Biochemist: The target is an HxlR family transcriptional regulator from Actinomycetes: MPQEPARRRPRPGSRHPTRVRLSDGHLANVYSAACPSRQALDRLADKWTVLIVGTLERGPLRFGQLRDAIDGISEKMLTQTLRSLERDGLVARRDHGTMPPQVDYRLTEIGTTLAAPVAAIRAWAEHYIVDIEAARSAHDQNQP

The starting minibinder has 87 residues: SLSPREILERLVKAAKILVRKLAEEGILSEEEAEQYKKQVKEYEKKGIKLINAGKSPKEVWPPLIPLIIIIIILFAIYMKAKEAEEQ

Structure prediction before any mutation:
């Protein structure tokens, strides 16, 4: 009996979204339309990626300038992260064609888009750190 | 430090760049791109309204979250397409 209707049924990936309903409704499309892939999330959460992108936001820099600007980054980590960002099209390496060689790194147009959410999160932290500290003080004062 | 208006402007610009690039590369359909542009414009209006009403930075921040989420989603779509291209 090969006529099982279950074979033909367009099952999963259905049009029944498991969306979260939010106050304005627009955010539900964002959550259900595309969960970020594991690799995209890993990129956005990578500390060195965030710091390199933030540092380059103001303009191109040479390797040594990037290393000096990012406290704690090793040459190995900077090299690996820049290669990854280059491969992803977020950073462009430019050789000016001079002698001695002058090489710098800059954000591509897509790379600048990654800097915007980072800047927003930093601004959030700057606005709320005072409240966090005040809440801690109030909590500690209420502890016997 | 960046003002709430500067943050809003950066988020809107980033979202518009992502929508344009994904549409140009065929990753988003014309209809999908237009829907994202409409959403970005609506959140921009909400942010501008709060800023013009003199709301504190803390009051303006939460309505910006949808813009951040849109950017993250669009960026994830870009990264997934980029990954597939390299496979």
């Amino acid at each position: 009996m090969p006529q099982e209707p279950a074979r033909r049924r367009p099952r999963p990936g259905s049009r029944h979204p498991t969306r979260v309903r939010l106050s304005d409704g627009h955010l539900a499309n964002v959550y259900s339309a595309a969960c970020p892939s594991r690799q995209a999330l890993d990129r956005l959460a990578d500390k060195w990626t965030v710091l390199i992108v933030g540092t380059l936001e103001r303009g191109p820099l040479r390797f040594g300038q990037l290393r000096d600007a990012i406290d704690g980054i090793s040459e190995k980590m900077l090299t690996q992260t820049l290669r990854s960002l280059e491969r992803d099209g977020l950073v462009a390496r430019r050789d000016h064609g001079t002698m001695p060689p002058q090489v710098d790194y800059r954000l591509t147009e897509i790379g600048t888009t990654l800097a915007a959410p980072v800047a927003a999160i930093r601004a959030w932290a700057e606005h709320y750190i005072v409240d966090i500290e005040a809440a801690r003080s109030a909590h500690d004062q209420n502890q016997p | 430090s960046l003002s709430p208006r500067e943050i809003l402007e950066r988020l809107v610009k980033a979202a518009k760049i992502l929508v344009r690039k994904l549409a140009e590369e065929g990753i988003l359909s014309e209809e999908e791109a237009e829907q994202y542009k409409k959403q970005v414009k609506e959140y921009e209006k909400k942010g501008i309204k709060l800023i013009n009403a003199g709301k504190s930075p803390k009051e303006v921040w939460p309505p910006l979250i949808p813009l951040i989420i849109i950017i993250i989603i669009l960026f994830a779509i870009y990264m997934k397409a980029k990954e597939a291209e390299e496979q």

Where do they meet?

Structural biologist: Binder helices 1 and 3 lie along the target helix running from E109 to H127. Helix 3 also reaches target P36, A40 and L44, and the charged pair R87 and D88. These structures and the binding effects, however plausible, are computed rather than measured.

Biochemist: The first step is L22N+E83R. Binder L22 has no lasting contact, and E83 grazes target Q39. Better binder, worse or equivalent?

Structural biologist: Better, by prediction, so this becomes the parent sequence. The binder repositions, and R83 forms a salt bridge with target D88, though near the positive R43. N22 makes no stable contact. The bridge may help, but neither edit is tested alone.

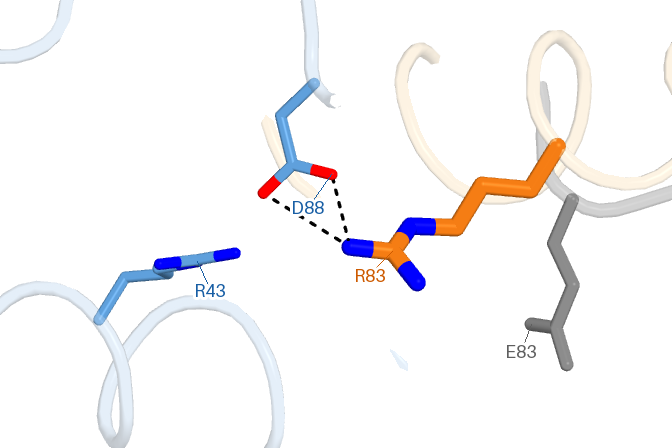
E83R beside target R43 and D88, with the old binder overlaid on the new pose, the old side chain gray, the new orange and target residues blue. The close-ups each come from a single predicted structure, whose polar contacts are dashed; the text follows the consensus of the predictions, so the two can differ.

Biochemist: In Q35D+I72L+K80A, binder Q35 has no regular partner, I72 rests against target L41 and L44, and K80 against target P36. What happens to binding?

Structural biologist: It is predicted to go up, and the edits carry forward. D35 stays unengaged, L72 brushes target P117, and A80 skims target P36 and S37. Binder F75 now reaches target L44, and R83 target A40. Removing the long lysine may let the helix settle, though its contribution isn't isolated.

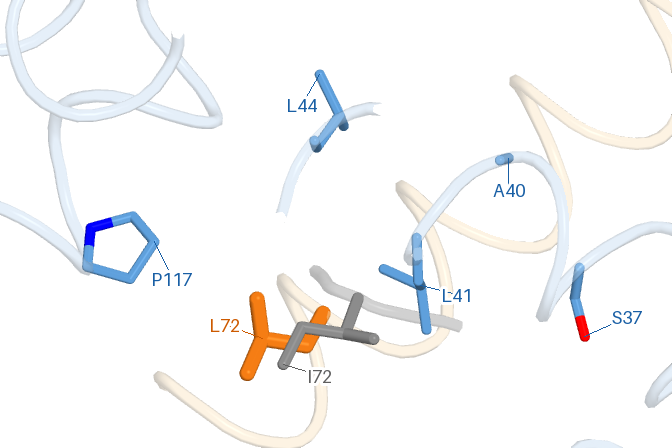
I72L among target L41, L44 and P117.

Biochemist: Binder L18 lies against target T113, E25 grazes target P10, and I27 lacks a partner. Is L18Y+E25H+I27V a downgrade from the parent sequence?

Structural biologist: Yes, a large predicted downgrade, so it is dropped. Y18 hydrogen-bonds to target T113 and the I110 backbone, while H25 and V27 hold no contact. The binder moves, and R83 leaves target A40. Perhaps accommodating the ring costs more than its hydrogen bonds return.

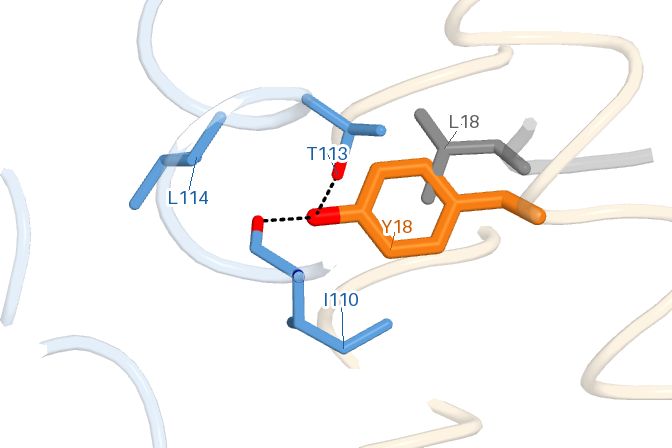
L18Y beside target I110, T113 and L114.

Biochemist: Binder I7 touches target A120 and A123, E25 skims target P10, and I73 meets target V30. Tell me whether I7V+E25D+I73N affects binding.

Structural biologist: It seems to: modelled binding weakens, and the parent sequence stays. V7 keeps only target A120, D25 is unengaged, and N73 meets target L22 and hydrogen-bonds to S37. Trimming one hydrophobic side chain and making another polar may outweigh the packing gained by binder L72 and M79.

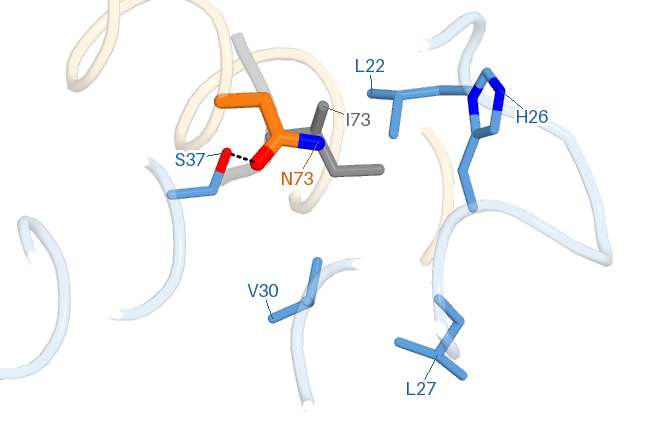
I73N with target L22, V30 and S37.

Biochemist: Binder D35 has no partner, L72 brushes target P117, and R83 touches target A40 and pairs with D88. Does D35Q+L72I+R83E strengthen or weaken the complex?

Structural biologist: Neither, in the prediction, so these reversions aren't kept. Q35 stays free, I72 regains target L44 as binder F75 loses it, and E83 pairs with target R43 near D88. Either charge at binder position 83 finds both attraction and repulsion. This suggests the earlier gains owe more to L22N or K80A, unless the reversions offset one another.

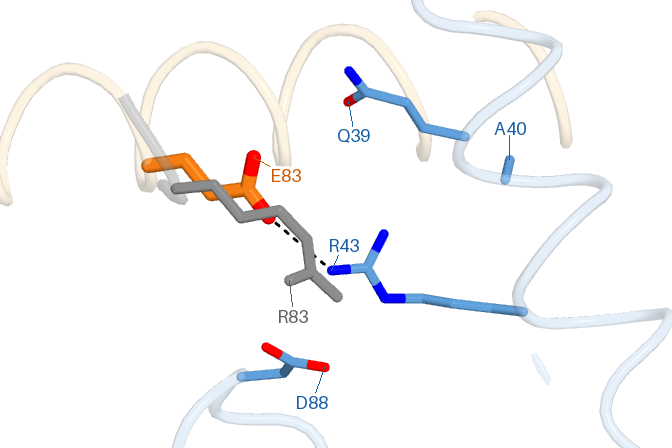
R83E near target A40, R43 and D88.

Biochemist: Binder K58 touches target H127 and pairs with D131, R83 bridges to target D88, and E85 grazes target R9. Is K58Q+R83Y+E85F better, worse or equivalent?

Structural biologist: Equivalent as computed, and not adopted. Q58 hydrogen-bonds to target D131. Y83 lies across target P36, Q39 and A40 and hydrogen-bonds to R43 and D88, while F85 finds no partner. The new interactions plausibly compensate for the lost salt bridges.

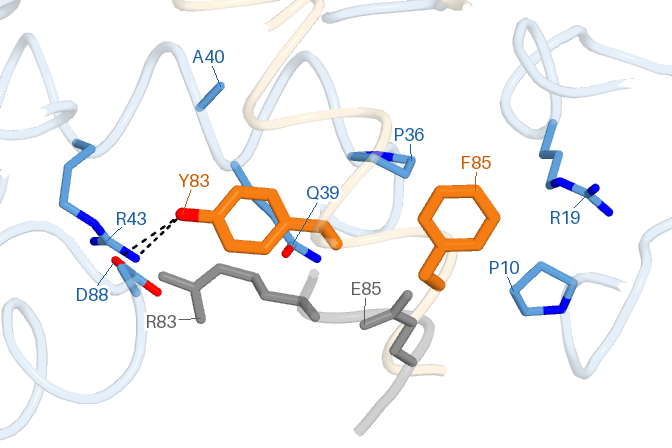
R83Y+E85F with target P10, R19, P36, R43 and D88.

Biochemist: Binder K21 pairs with target E109 and touches I110, P57 meets target H127, and F75 sits among target L44, L90, I110 and L114. What happens to binding with K21V+P57K+F75L?

Structural biologist: It likely goes up, according to the model, giving a new parent sequence. V21 retains target I110, K57 loses steady contact, and L75 keeps target L44 and L114. Binder M79 gains target A40 and L44, although K58 loses its salt bridge. The smaller leucine may let helix 3 seat better, but the credit could be shared.

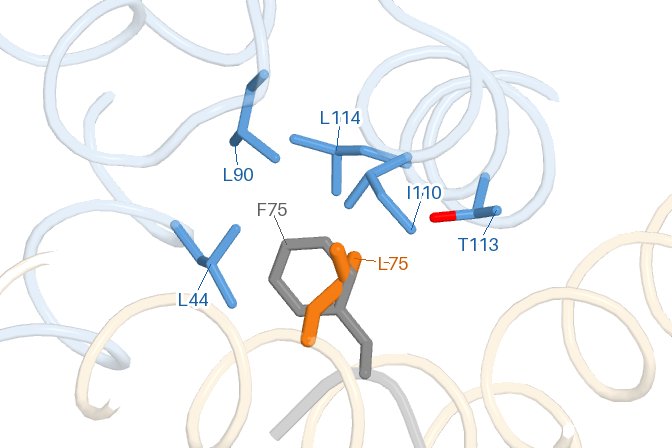
F75L among target L44, L90, I110 and L114.

Biochemist: Binder L75 touches those target leucines, while R83 now contacts target R43, S84, R87 and D88. Should L75W+R83Q count as a downgrade?

Structural biologist: Yes, a steep predicted one, and it is discarded. W75 contacts target L90, I110 and L114 and hydrogen-bonds to T113, but loses L44. Q83 only grazes target Q39. Binder L18, I68 and A76 lose contacts too, suggesting that the bulky ring displaces the helices. Losing arginine's polar bonds could also matter.

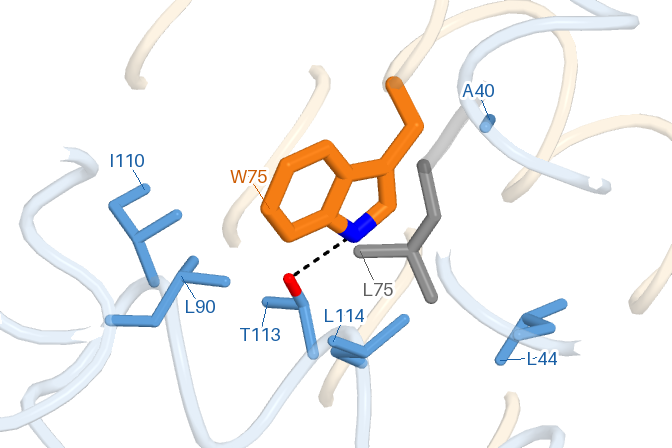
L75W among target L44, L90, T113 and L114.

Biochemist: Binder R10 pairs with target E57, L18 touches target I110 and T113, and K82 rests on target D88. Does R10S+L18M+K82R affect binding?

Structural biologist: It seems to: predicted binding improves, and all three edits are kept. S10 brushes target A116, and M18 keeps leucine's partners. R82 lies against target D88 and G89 and hydrogen-bonds to the R87 backbone, while binder K58 regains target D131. Arginine's reach and hydrogen-bond donors may suit this helix end, though that edit isn't isolated.

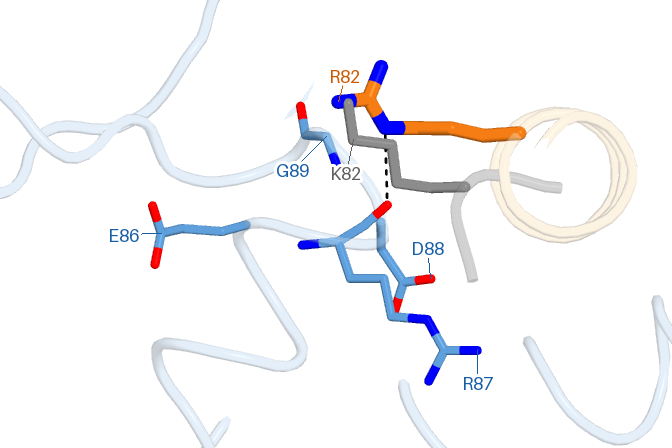
K82R beside target R87, D88 and G89.

Biochemist: Binder E25 now has no lasting contact, and I68 sits on target P117. Does E25S+I68K strengthen or weaken the complex?

Structural biologist: It weakens the modelled complex greatly, so the parent sequence stands. S25 remains free, and K68 lies against target P117 and I121. The likely cost is placing a charge on a hydrophobic surface without a countercharge.

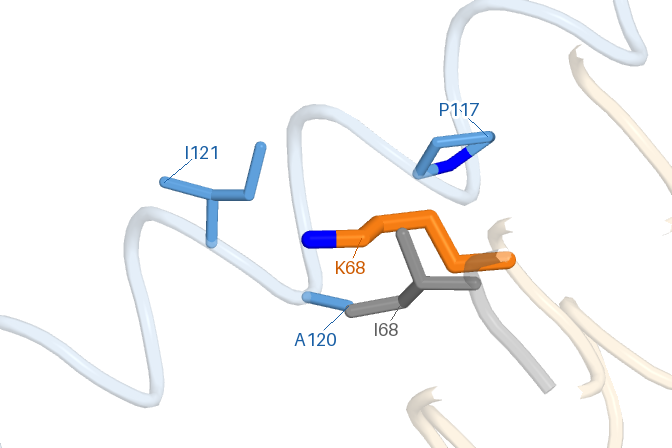
I68K against target P117, A120 and I121.

Biochemist: Binder S10 skims target A116, while I27 and Y36 lack regular partners. How does S10A+I27F+Y36L rate: better, worse or equivalent?

Structural biologist: Equivalent by prediction, and not carried forward. A10 still skims target A116, and F27 and L36 stay unengaged. These positions probably contribute little directly.

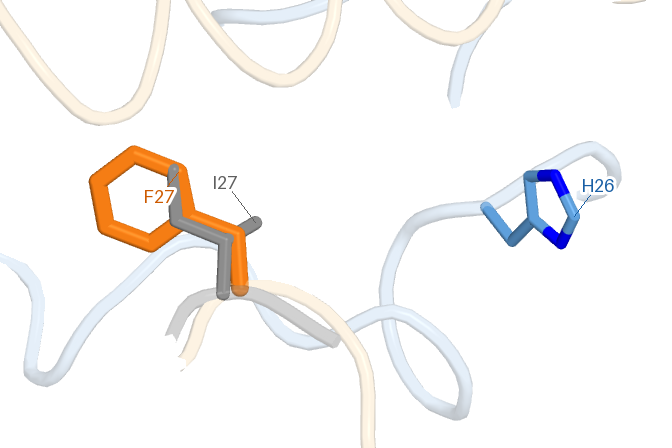
I27F near target H26.

Biochemist: Binder I68 touches target P117, M79 spans target A40, L44, D88 and L90, and A80 meets target P36. What becomes of binding in I68M+M79I+A80Q?

Structural biologist: It is expected to stay put, and so does the parent sequence. M68 keeps target P117, I79 loses only target L90, and Q80 adds hydrogen bonds to target S37. Staying hydrophobic at binder 68 and 79 probably preserves the fit, and position 80 apparently needn't be tiny.

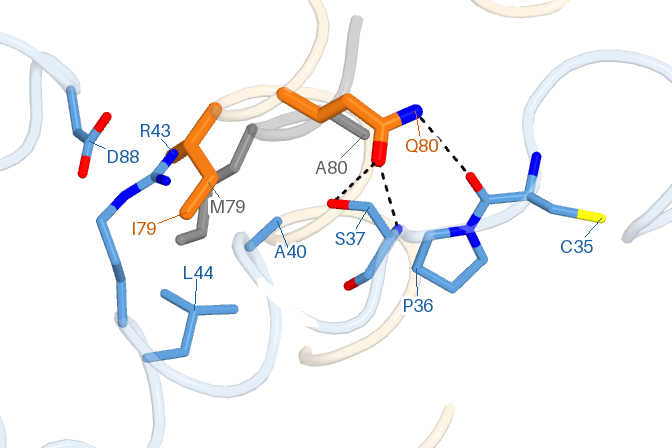
M79I+A80Q with target P36, S37, A40, L44 and D88.

Biochemist: Binder V21 touches target I110, G26 grazes target P12 and R19, and R83 bonds to target S84 and D88. Is V21Y+G26W+R83N a downgrade?

Structural biologist: Yes, a severe one in the prediction, and it is set aside. The binder can't be placed reliably, so contacts can't explain the result. Added bulk, the lost loop glycine or the shorter residue 83 could each contribute.

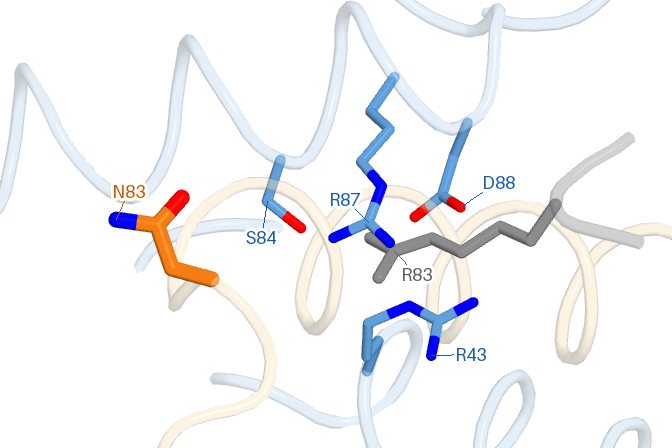
R83N near target R43, S84, R87 and D88, with the variant overlaid on the earlier design's pose.

Biochemist: Binder I17 meets target E109 and T113, E25 is free, and R82 holds target R87, D88 and G89. Tell me whether I17L+E25I+R82A changes binding.

Structural biologist: It appears to: computed binding weakens, so the edits are dropped. L17 keeps the same partners and I25 has none, but A82 retains only target D88. Binder R20 also loses its salt bridge to target E109. That loss and the missing backbone hydrogen bond are both plausible causes.

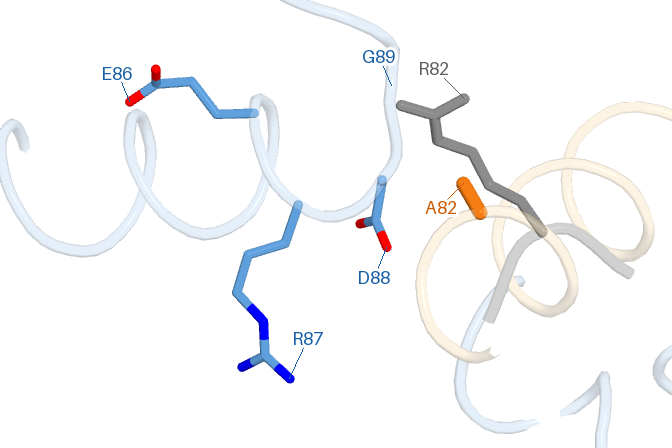
R82A beside target R87, D88 and G89.

Biochemist: Binder K57 brushes target H127, I71 rests on target T113 and P117, and I73 skims target L27. Does K57L+I71T+I73L make the complex stronger or weaker?

Structural biologist: Neither, as modelled, leaving the parent sequence unchanged. L57 reaches target A123, T71 keeps isoleucine's partners, and L73 disengages. Threonine's similarly branched shape may explain the tolerance.

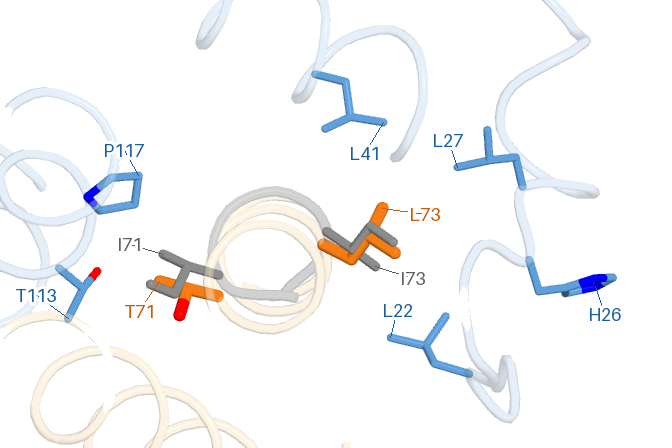
I71T+I73L with target L27, T113 and P117.

Biochemist: Binder M79 touches target A40, L44, D88 and L90, R82 bonds to the target R87 backbone, and R83 to target S84 and D88. Evaluate M79K+R82K+R83E: better, worse or equivalent?

Structural biologist: Far worse by prediction, and not kept. K79 pairs with target D88 but sits against A40 and L44, near the positive R43. K82 loses contact, and E83 pairs with target R43 beside D88. Since E83 was tolerated in an earlier step, I suspect the charge at 79 and the lost hold at 82.

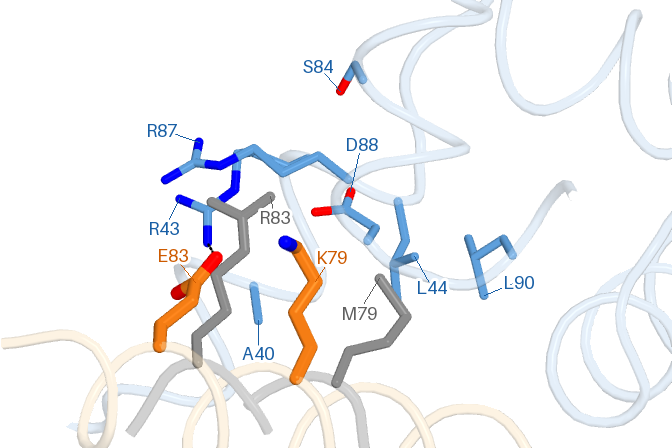
M79K+R83E among target A40, R43, L44 and D88.

Biochemist: Which design comes out best overall?

Structural biologist: The one carrying R10S+L18M+K21V+L22N+Q35D+P57K+I72L+F75L+K80A+K82R+E83R. It has a confidently modelled interface and is predicted to bind far better than the start: SLSPREILESLVKAAKIMVRVNAEEGILSEEEAEDYKKQVKEYEKKGIKLINAGKSKKEVWPPLIPLIIIILILLAIYMAARRAEEQ

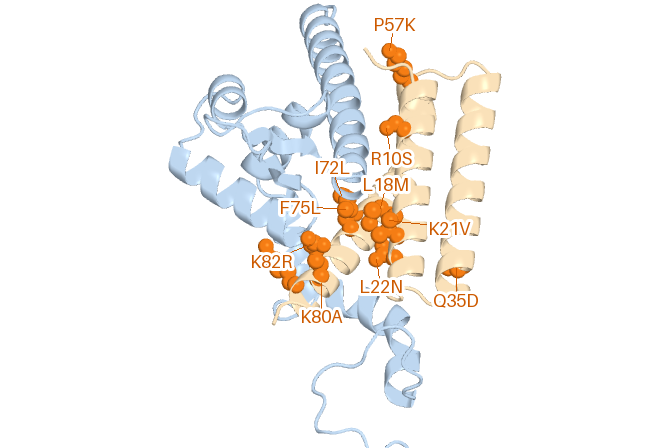
The final complex, with the target pale blue, the binder pale orange and side chains that differ from the start as orange spheres.

Biochemist: What does this target want from a binder?

Structural biologist: The predictions favor a hydrophobic core with polar edges, although grouped edits leave individual preferences uncertain. Binder I7, L11, A14, I17, M18, V21, W61 and I68 cover the target helix from E109 to W124. Binder L75 meets target L114, and M79 covers target A40, L44 and L90. Medium-sized nonpolar side chains are favored at binder 18, 68, 75 and 79.

At the edges, the predictions favor arginine at binder 82, reaching the target R87 backbone, while binder R20, K58 and E86 pair with target E109, D131 and R87, respectively. Binder 83 accepts arginine, glutamate or tyrosine, each engaging target R43 or D88.

The predictions argue against lysine at binder 68 or 79, tyrosine at 18, tryptophan at 75 and shorter residues at 82, and possibly against glutamine or asparagine at 83. An extra hydrogen bond or salt bridge doesn't appear to repay a disturbed hydrophobic core.